# Designing a minibinder for a Chloroflexota IS200-like transposase protein

The target is a transposase IS200-like domain-containing protein from Chloroflexota.

Target sequence: MAYDPRIHHRRSIRLQGYDYTQAGAYFITLAAHGREPLFGRVQDGQMHVNTLGKMIAEEWERLERRFPSVELDAFCVMPDHLHAILVLADRGVGGRRAAACEEFGAPVVRSIPTIVRSYKSSVTQRYQILCGRDAPQIWQRNYYEHVIRNAAALERIRRYIIENPARWKG

Starting binder sequence: QTLTADEFFEAMLDDKIENGVSPGNSEEEFQKILSKFSPEQLEQLRKENPEVWEWLKENAYII

The two are predicted to dock like this:
């Protein structure tokens, strides 16, 4: 099944004019275990997800429901990694104090590491249901994140994400 | 004098835009990026980001 990154481009319209240096837009890269092409393959500049790659895309799309403070921007699955932009829309006064704001009665603002760990776990659990107890490891430990500081950088990174299948040389 | 995470990220991104993304020799790609900066610049960045640095050794080719 071919993945069409143009679908994700639609979400960027809601963020037009937004000051990402204050809102917490984050470029995220997650890598497959062992750098194995676990998620599918690129053919003729287009990404074709397999079953696991489809689960990866589906669980990513569910993040907005699971974490109300999250807004999804660009996203791309590649054979051995994924790229995305996450926007933490609820980064107001308490941004760096998200852990301190986990007090009773206050909405919990989840950090990027927490969101990523939850996402990785959801994909793994779902794949284990499909494959049974011997499901292979999916993810490398950790991930890469970069804070996107302005609108020009955001647009440049969106384009990079969307064009990733066309730039694939493997 | 001080290398920022932003400057390092931009160097990696520039490389991928120019040269494409491939499941190639990640260590060679990482060393190419590292050679653009002084050891002192890199040491501070590595010291402040040890887990990310370890990740990049394996994965710089897919930034």
């Amino acid at each position: 099944m071919a993945y069409d990154p143009r679908i994700h481009h639609r979400r960027s319209i809601r963020l037009q004019g937004y000051d990402y240096t204050q809102a917490g837009a984050y470029f995220i890269t997650l890598a497959a275990h062992g750098r194995e092409p676990l998620f599918g393959r690129v053919q003729d500049g287009q990404m074709h997800v397999n079953t696991l790659g489809k689960m990866i895309a589906e669980e990513w799309e569910r993040l907005e429901r699971r974490f109300p403070s999250v807004e999804l921007d660009a996203f791309c699955v590649m054979p051995d990694h994924l790229h995305a932009i996450l926007v933490l829309a609820d980064r107001g006064v308490g941004g760096r104090r998200a852990a301190a704001c986990e007090e009773f009665g206050a909405p919990v603002v989840r950090s990027i590491p927490t969101i990523v760990r939850s996402y990785k776990s959801s994909v793994t659990q779902r794949y284990q249901i499909l494959c049974g107890r011997d499901a292979p490891q999916i993810w490398q430990r950790n991930y890469y994140e970069h804070v996107i500081r302005n609108a020009a950088a955001l647009e440049r990174i969106r384009r990079y994400i969307i064009e990733n299948p066309a730039r694939w040389k493997g | 004098q001080t290398l920022t995470a932003d400057e390092f990220f931009e160097a990696m991104l520039d490389d991928k835009i120019e040269n494409g993304v491939s499941p190639g020799n990640s260590e060679e790609e990482f060393q190419k990026i590292l050679s653009k900066f002084s050891p002192e610049q890199l040491e501070q960045l590595r010291k402040e980001n040890p887990e990310v640095w370890e990740w990049l050794k394996e994965n710089a080719y897919i930034i």

Every complex described here is a computed model, and every binding outcome is predicted rather than measured.

## p.Glu58Gln

What happens when Glu58, in the binder's fourth helix, becomes an uncharged glutamine?

Prediction: The variant is predicted to bind better. Glutamate only grazes target Arg35 and Gln140, whereas Gln58 makes a backbone hydrogen bond to Arg35. Since the bond involves backbone, the side chain may help indirectly, by letting the helix settle differently. The mutation is kept.

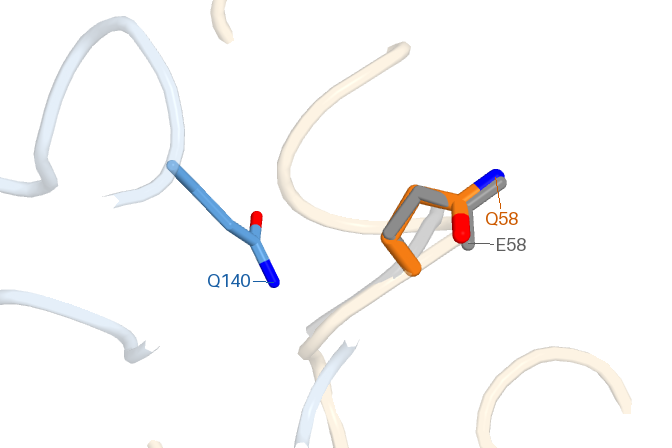
The p.Glu58Gln site near target Gln140, with the old side chain gray, the new one orange and the target blue. The close-ups each come from a single predicted structure, whose polar contacts are dashed; only those that persist from model to model count as bonds in the text.

## p.Lys16Val

How does valine fare in place of Lys16, in the binder's first helix?

Prediction: Binding is predicted to be far worse. Lysine lies against target Tyr160, but with valine the binder has no reliable placement. A short, branched residue may lack the reach for that ring, and it also suits a helix less well. Lys16 stays.

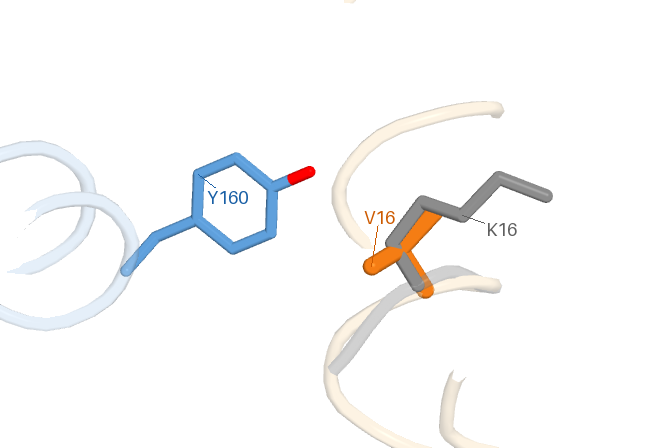
The p.Lys16Val variant laid onto the earlier design's pose, with target Tyr160.

## p.Pro23Glu

What if the binder's loop residue Pro23 becomes glutamate?

Prediction: This is predicted to be strongly deleterious, so proline stays. Both residues touch target Trp168 and Gly170. Elsewhere, binder Met12 leaves target Tyr144, while binder Leu13 and Tyr61 gain contacts. The cost may come from losing proline's ring, which restricts the loop's shape.

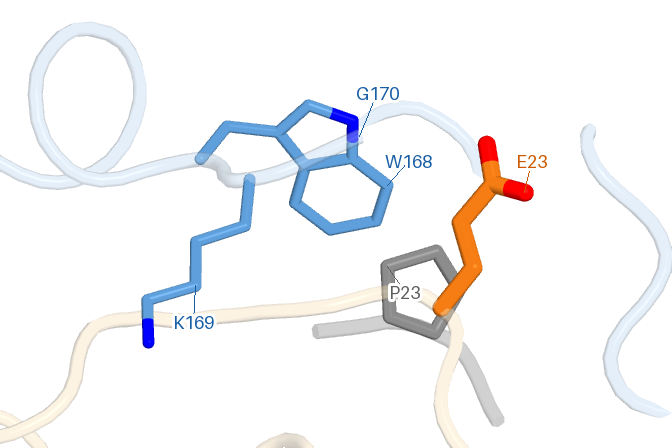
The p.Pro23Glu site with target Trp168, Lys169 and Gly170.

## p.Val21Ile

What does an extra carbon do at Val21, in the same binder loop?

Prediction: The isoleucine variant is predicted to bind better. It preserves valine's backbone hydrogen bonds with target Arg167 and Lys169 and its packing against Arg167 and Trp168, and it also reaches Tyr160 and Asn164. Binder Leu13 and Ile17 gain contacts too. The larger hydrophobic side chain probably fills the site more completely. Ile21 joins Gln58 in the best design so far.

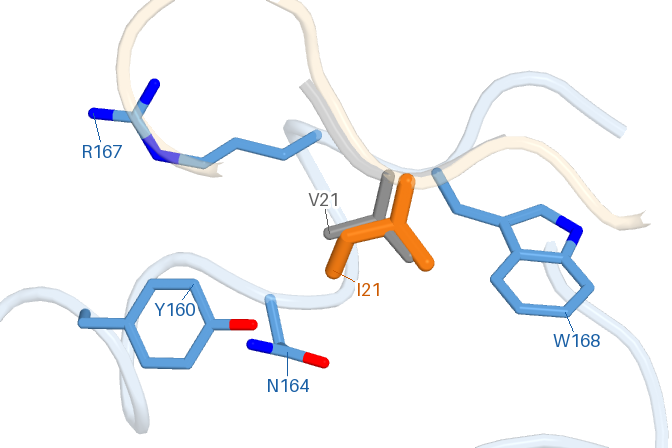
The p.Val21Ile site with target Tyr160, Asn164, Arg167 and Trp168.

## p.Phe9Met

How does methionine compare with Phe9 in the binder's first helix?

Prediction: It is predicted to bind much worse. Phenylalanine nestles among target Phe27, Tyr144, His146 and Ile157, of which methionine retains only Tyr144. This largely aromatic patch seems to prefer a broad, rigid ring, and Phe9 remains.

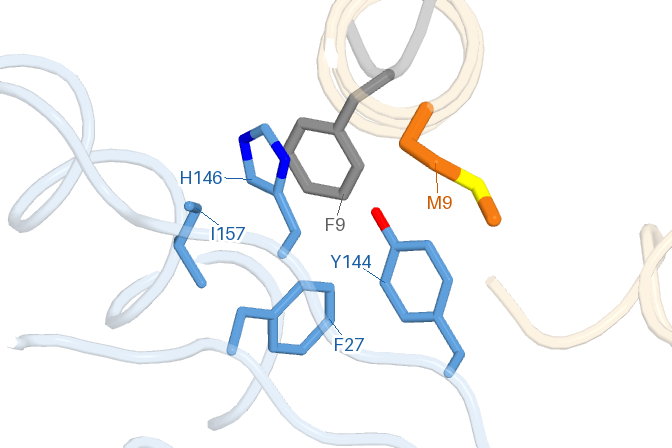
The p.Phe9Met site with target Phe27, Tyr144, His146 and Ile157.

## p.Ser22Lys

What follows from putting lysine at Ser22 in the binder's loop?

Prediction: The mutation is predicted to be neutral and is not adopted. Serine hardly reaches target Lys169, while lysine rests against it. Binder Ile17, however, loses contact with target Arg156. These changes may cancel out.

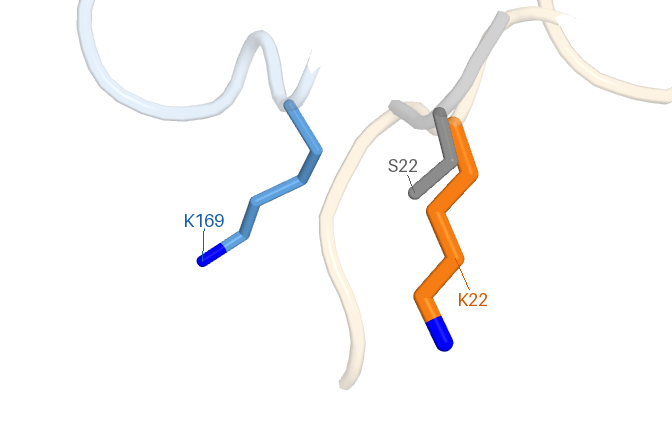
The p.Ser22Lys site with target Lys169.

## p.Lys16His

What does histidine do at Lys16 of the binder's first helix?

Prediction: A large deleterious effect is predicted. The binder docks differently, with His16 contacting target Phe27, Thr29 and Tyr144 and hydrogen bonding to Thr29. Lysine's contact with target Tyr160, now gone, may help set the original orientation. Lysine is retained.

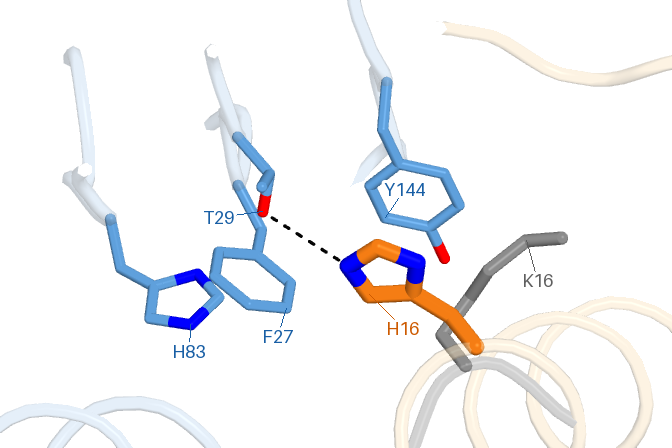
The p.Lys16His site with the old binder laid onto the new pose, showing target Phe27, Thr29, His83 and Tyr144.

## p.Tyr61Arg

What if Tyr61, in the binder's fourth helix, becomes arginine?

Prediction: The variant is predicted to bind about equally well. Tyrosine lies against target Arg35 and Asp80 and hydrogen bonds to Asp80. Arginine forms a salt bridge with Asp80 but brings its positive charge near Arg35, so repulsion plausibly offsets attraction. Tyr61 stays.

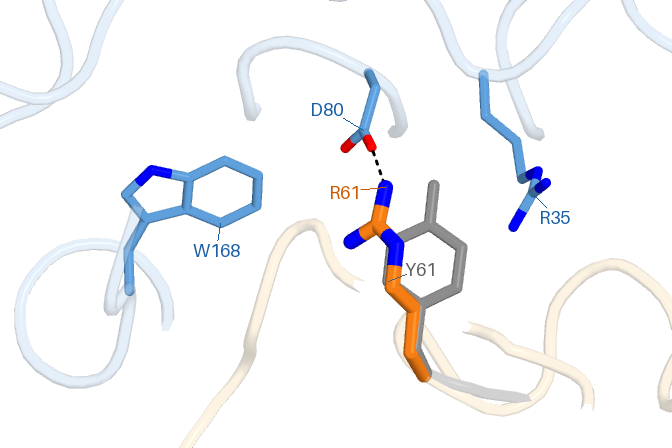
The p.Tyr61Arg site with target Arg35, Asp80 and Trp168.

## p.Asp6Trp

How does tryptophan fare at Asp6, early in the binder's first helix?

Prediction: Much worse binding is predicted. Aspartate touches target His146 and forms a salt bridge with Arg149, whereas tryptophan keeps only His146. Contacts also shift elsewhere, with binder Ile21 leaving target Asn164. Bulk appears to be a poor substitute for the charge pair, and Asp6 is kept.

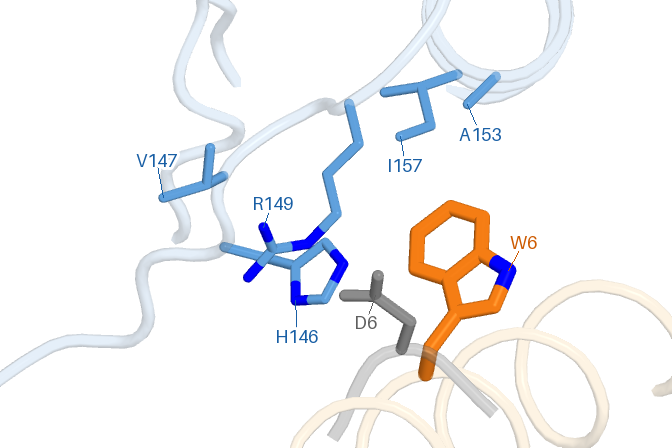
The p.Asp6Trp site with target His146, Val147, Arg149, Ala153 and Ile157.

## p.Lys16Ile

What happens with isoleucine at the binder's helical Lys16?

Prediction: This variant is predicted to bind far worse and is dropped. As with valine, no dependable docked arrangement emerges. Taken together, the valine, histidine and isoleucine results suggest that lysine's long, flexible, charged side chain particularly suits target Tyr160.

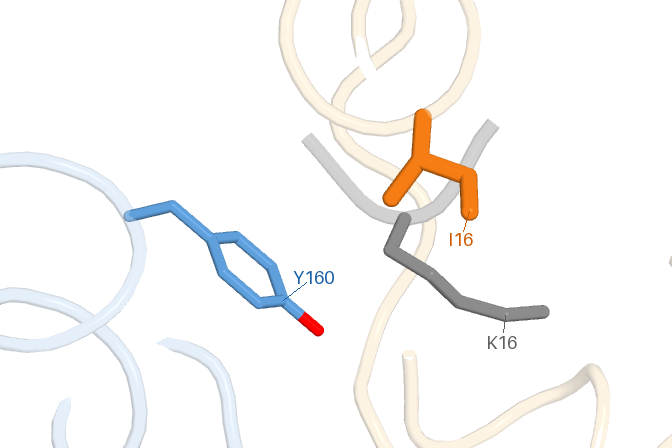
The p.Lys16Ile site with target Tyr160.

## p.Met12Lys

What is the effect of lysine at Met12, in the binder's first helix?

Prediction: It is predicted to be highly deleterious. Methionine leans on target Tyr144, while lysine finds no lasting partner, and binder Ile62 loses contact with target Ala31. A charge is probably unwelcome beside the hydrophobic binder residues gathered around that tyrosine. Met12 remains.

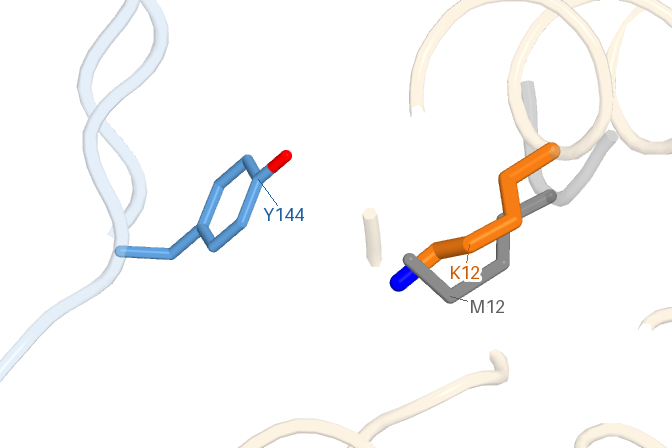
The p.Met12Lys site with target Tyr144.

## p.Pro23Lys

How does the binder's loop respond to lysine at Pro23?

Prediction: The variant is predicted to bind worse and is set aside. Lysine abandons target Trp168 and Gly170 to lie along Arg35 and hydrogen bond to its backbone. Binder Gln58 loses its own bond to that arginine, so the new interaction seems to come at the expense of existing ones.

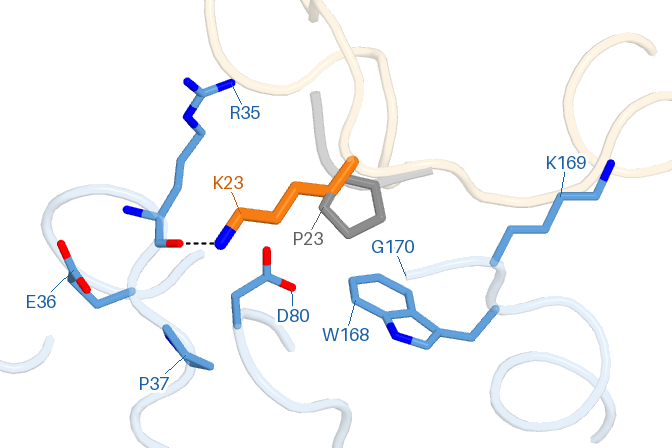
The p.Pro23Lys site with target Arg35, Glu36, Pro37, Asp80, Trp168, Lys169 and Gly170.

## p.Phe9Leu

What if leucine replaces Phe9 in the binder's first helix?

Prediction: Binding is predicted to be far worse. Leucine still meets target Phe27, Tyr144 and His146 but misses Ile157, and binder Leu13 and Ile17 lose contact with target Arg156. As methionine also suggests, hydrophobicity without the ring's shape seems insufficient. Phenylalanine stays.

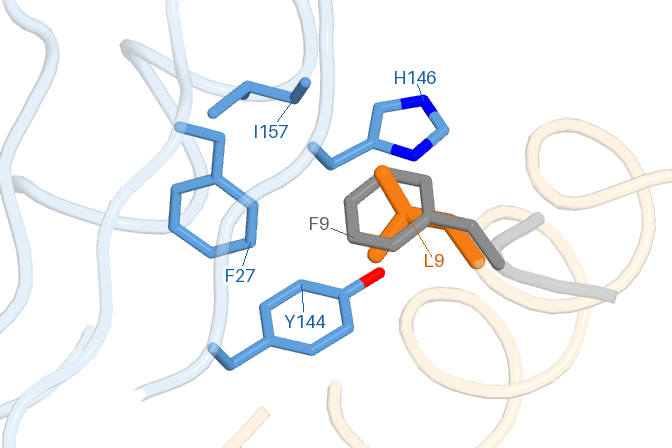
The p.Phe9Leu site with target Phe27, Tyr144, His146 and Ile157.

## p.Ile21Gln

How does polar glutamine compare with Ile21 in the binder's loop?

Prediction: The mutation is predicted to be deleterious. Glutamine keeps the backbone bonds and adds hydrogen bonds to target His81, His83, Tyr160 and Asn164, but it retains close packing only with Trp168. The new bonds may not repay the lost packing and the cost of taking an amide out of water. Ile21 is retained.

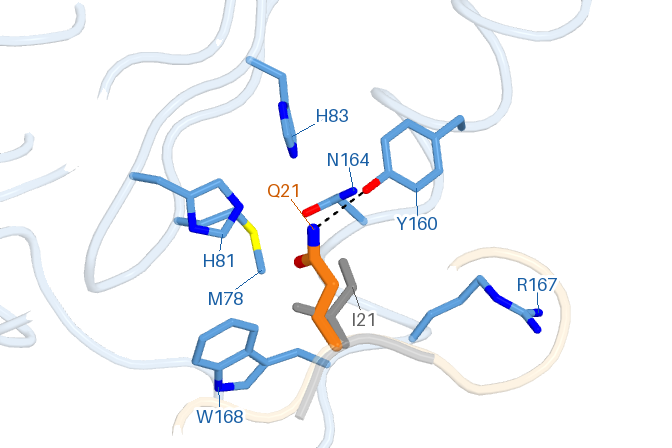
The p.Ile21Gln site with target Met78, His81, His83, Tyr160, Asn164, Arg167 and Trp168.

## p.Trp55Phe

What does phenylalanine do in place of Trp55, in the binder's fourth helix?

Prediction: Worse binding is predicted. Both rings contact target Asn142, Tyr143 and Tyr144, but phenylalanine trades Thr29 for Ala31, which binder Ile62 no longer touches. Tryptophan's larger ring probably spans this surface better, and it stays.

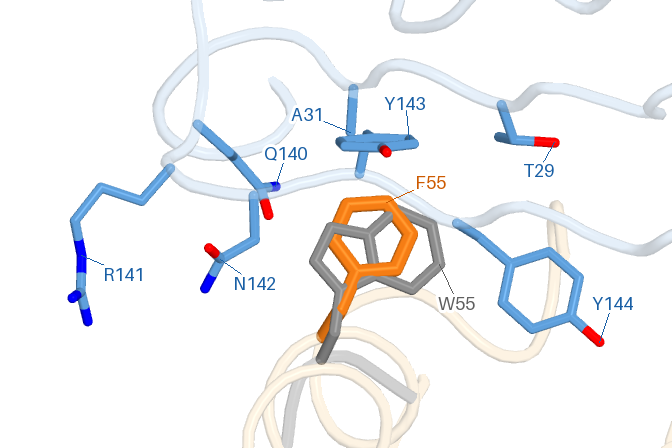
The p.Trp55Phe site with target Thr29, Ala31, Gln140, Arg141, Asn142, Tyr143 and Tyr144.

## p.Ser22Ala

What happens when the binder's loop residue Ser22 becomes alanine?

Prediction: The variant is predicted to bind worse, so serine remains. Either residue merely brushes target Lys169, and the contacts do not explain the difference.

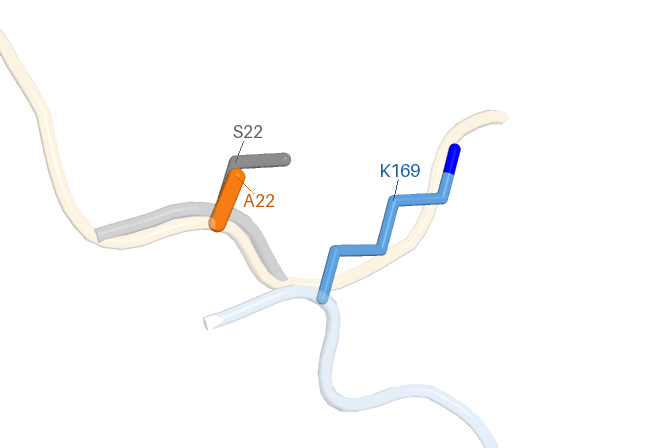
The p.Ser22Ala site with target Lys169.

## p.Ile62Met

How does methionine fare at Ile62, at the end of the binder's fourth helix?

Prediction: The mutation is predicted to be beneficial. Methionine preserves the contacts with target Ala31 and His81 and the backbone hydrogen bond to His83, while exchanging Thr29 for Arg35. Its unbranched chain may fit this spot better, although binder Ile17 loses contact with target Arg156 and binder Gly24 loses its bond to target Arg35. Met62 is carried forward with Ile21 and Gln58.

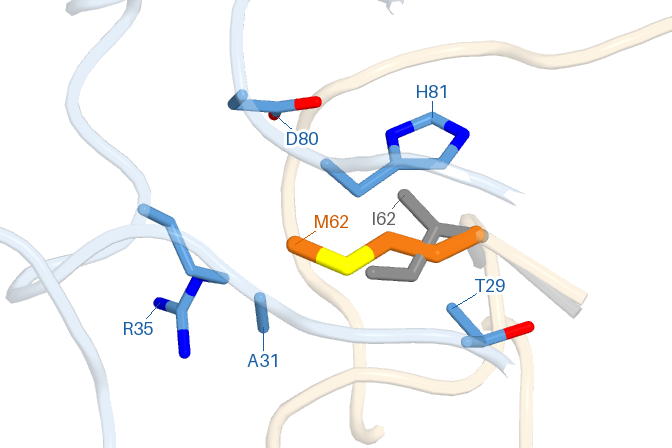
The p.Ile62Met site with target Thr29, Ala31, Arg35, Asp80 and His81.

## p.Ile17Leu

What if Ile17, in the binder's first helix, becomes its isomer leucine?

Prediction: Predicted binding is essentially unchanged. Both residues touch target Arg167 and make a backbone hydrogen bond to it. Leucine also reaches target Tyr160, with no evident benefit, and Ile17 stays.

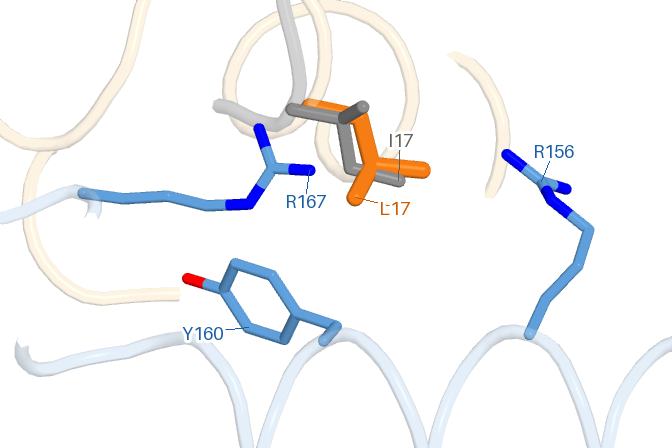
The p.Ile17Leu site with target Arg156, Tyr160 and Arg167.

## p.Pro23Ile

What does isoleucine do at Pro23 in the binder's loop?

Prediction: The variant is predicted to bind far worse than the best design so far. Isoleucine keeps target Trp168 and Gly170, reaches Asp80 and adds a backbone hydrogen bond with Gly170. Farther away, binder Leu56 leaves target Tyr144, and binder Asn59 loses its bond to target Gln140. As with glutamate and lysine, replacing proline may unsettle the wider interface. Pro23 stays.

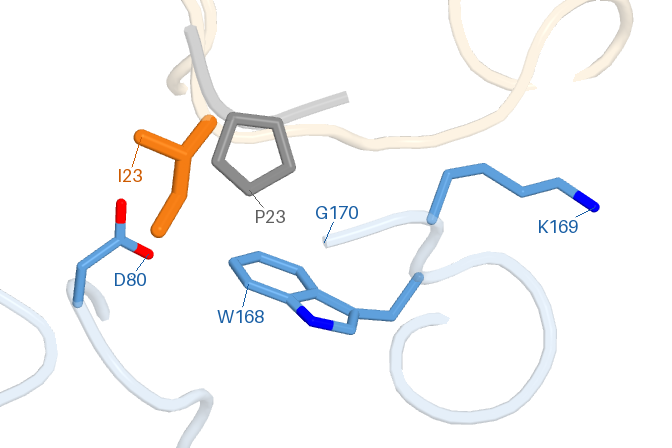
The p.Pro23Ile site with target Asp80, Trp168, Lys169 and Gly170.

## The final design and what the target wants

The best design overall combines p.Val21Ile, p.Glu58Gln and p.Ile62Met. It is predicted to bind far better than the starting binder, and its interface is modeled with confidence.

Final binder sequence: QTLTADEFFEAMLDDKIENGISPGNSEEEFQKILSKFSPEQLEQLRKENPEVWEWLKQNAYMI

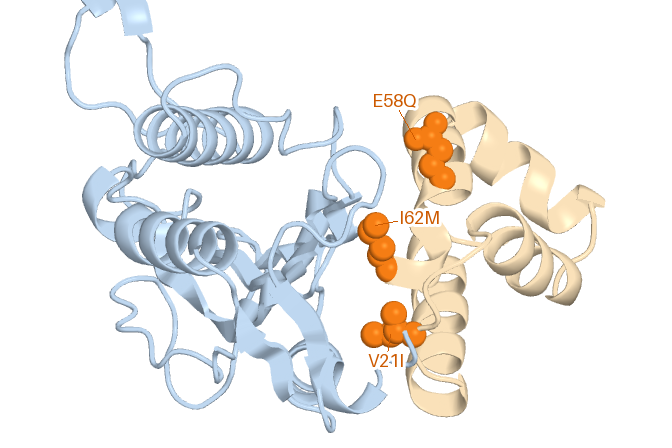
The whole final complex, with the target pale blue, the binder pale orange and the side chains that differ from the start as orange spheres.

In the binder's first helix, the predictions favor an aromatic Phe9 among target Phe27, Tyr144, His146 and Ile157, a hydrophobic Met12 against target Tyr144, and the long Lys16 against target Tyr160. They also favor an acidic Asp6 opposite target Arg149. Binder Glu10 and Asp14 form salt bridges with target Arg156, though no variant tests them.

In the binder's loop, the preference is for a hydrophobic Ile21, its backbone paired with target Arg167 and Lys169, and a rigid Pro23 beside target Trp168. In the fourth helix, it is for the large ring of Trp55 over target Asn142 to Tyr144, with an uncharged Gln58 and a flexible, nonpolar Met62 near target Arg35. The binder tolerates leucine at position 17, arginine at 61 and lysine at 22, although alanine at 22 is disfavored.

The predictions argue against shrinking the binder's Phe9 or Trp55, putting lysine at Met12, trading Asp6 for bulk, or replacing Lys16 or Pro23. They favor preserving these anchors, even over mutations that offer new hydrogen bonds.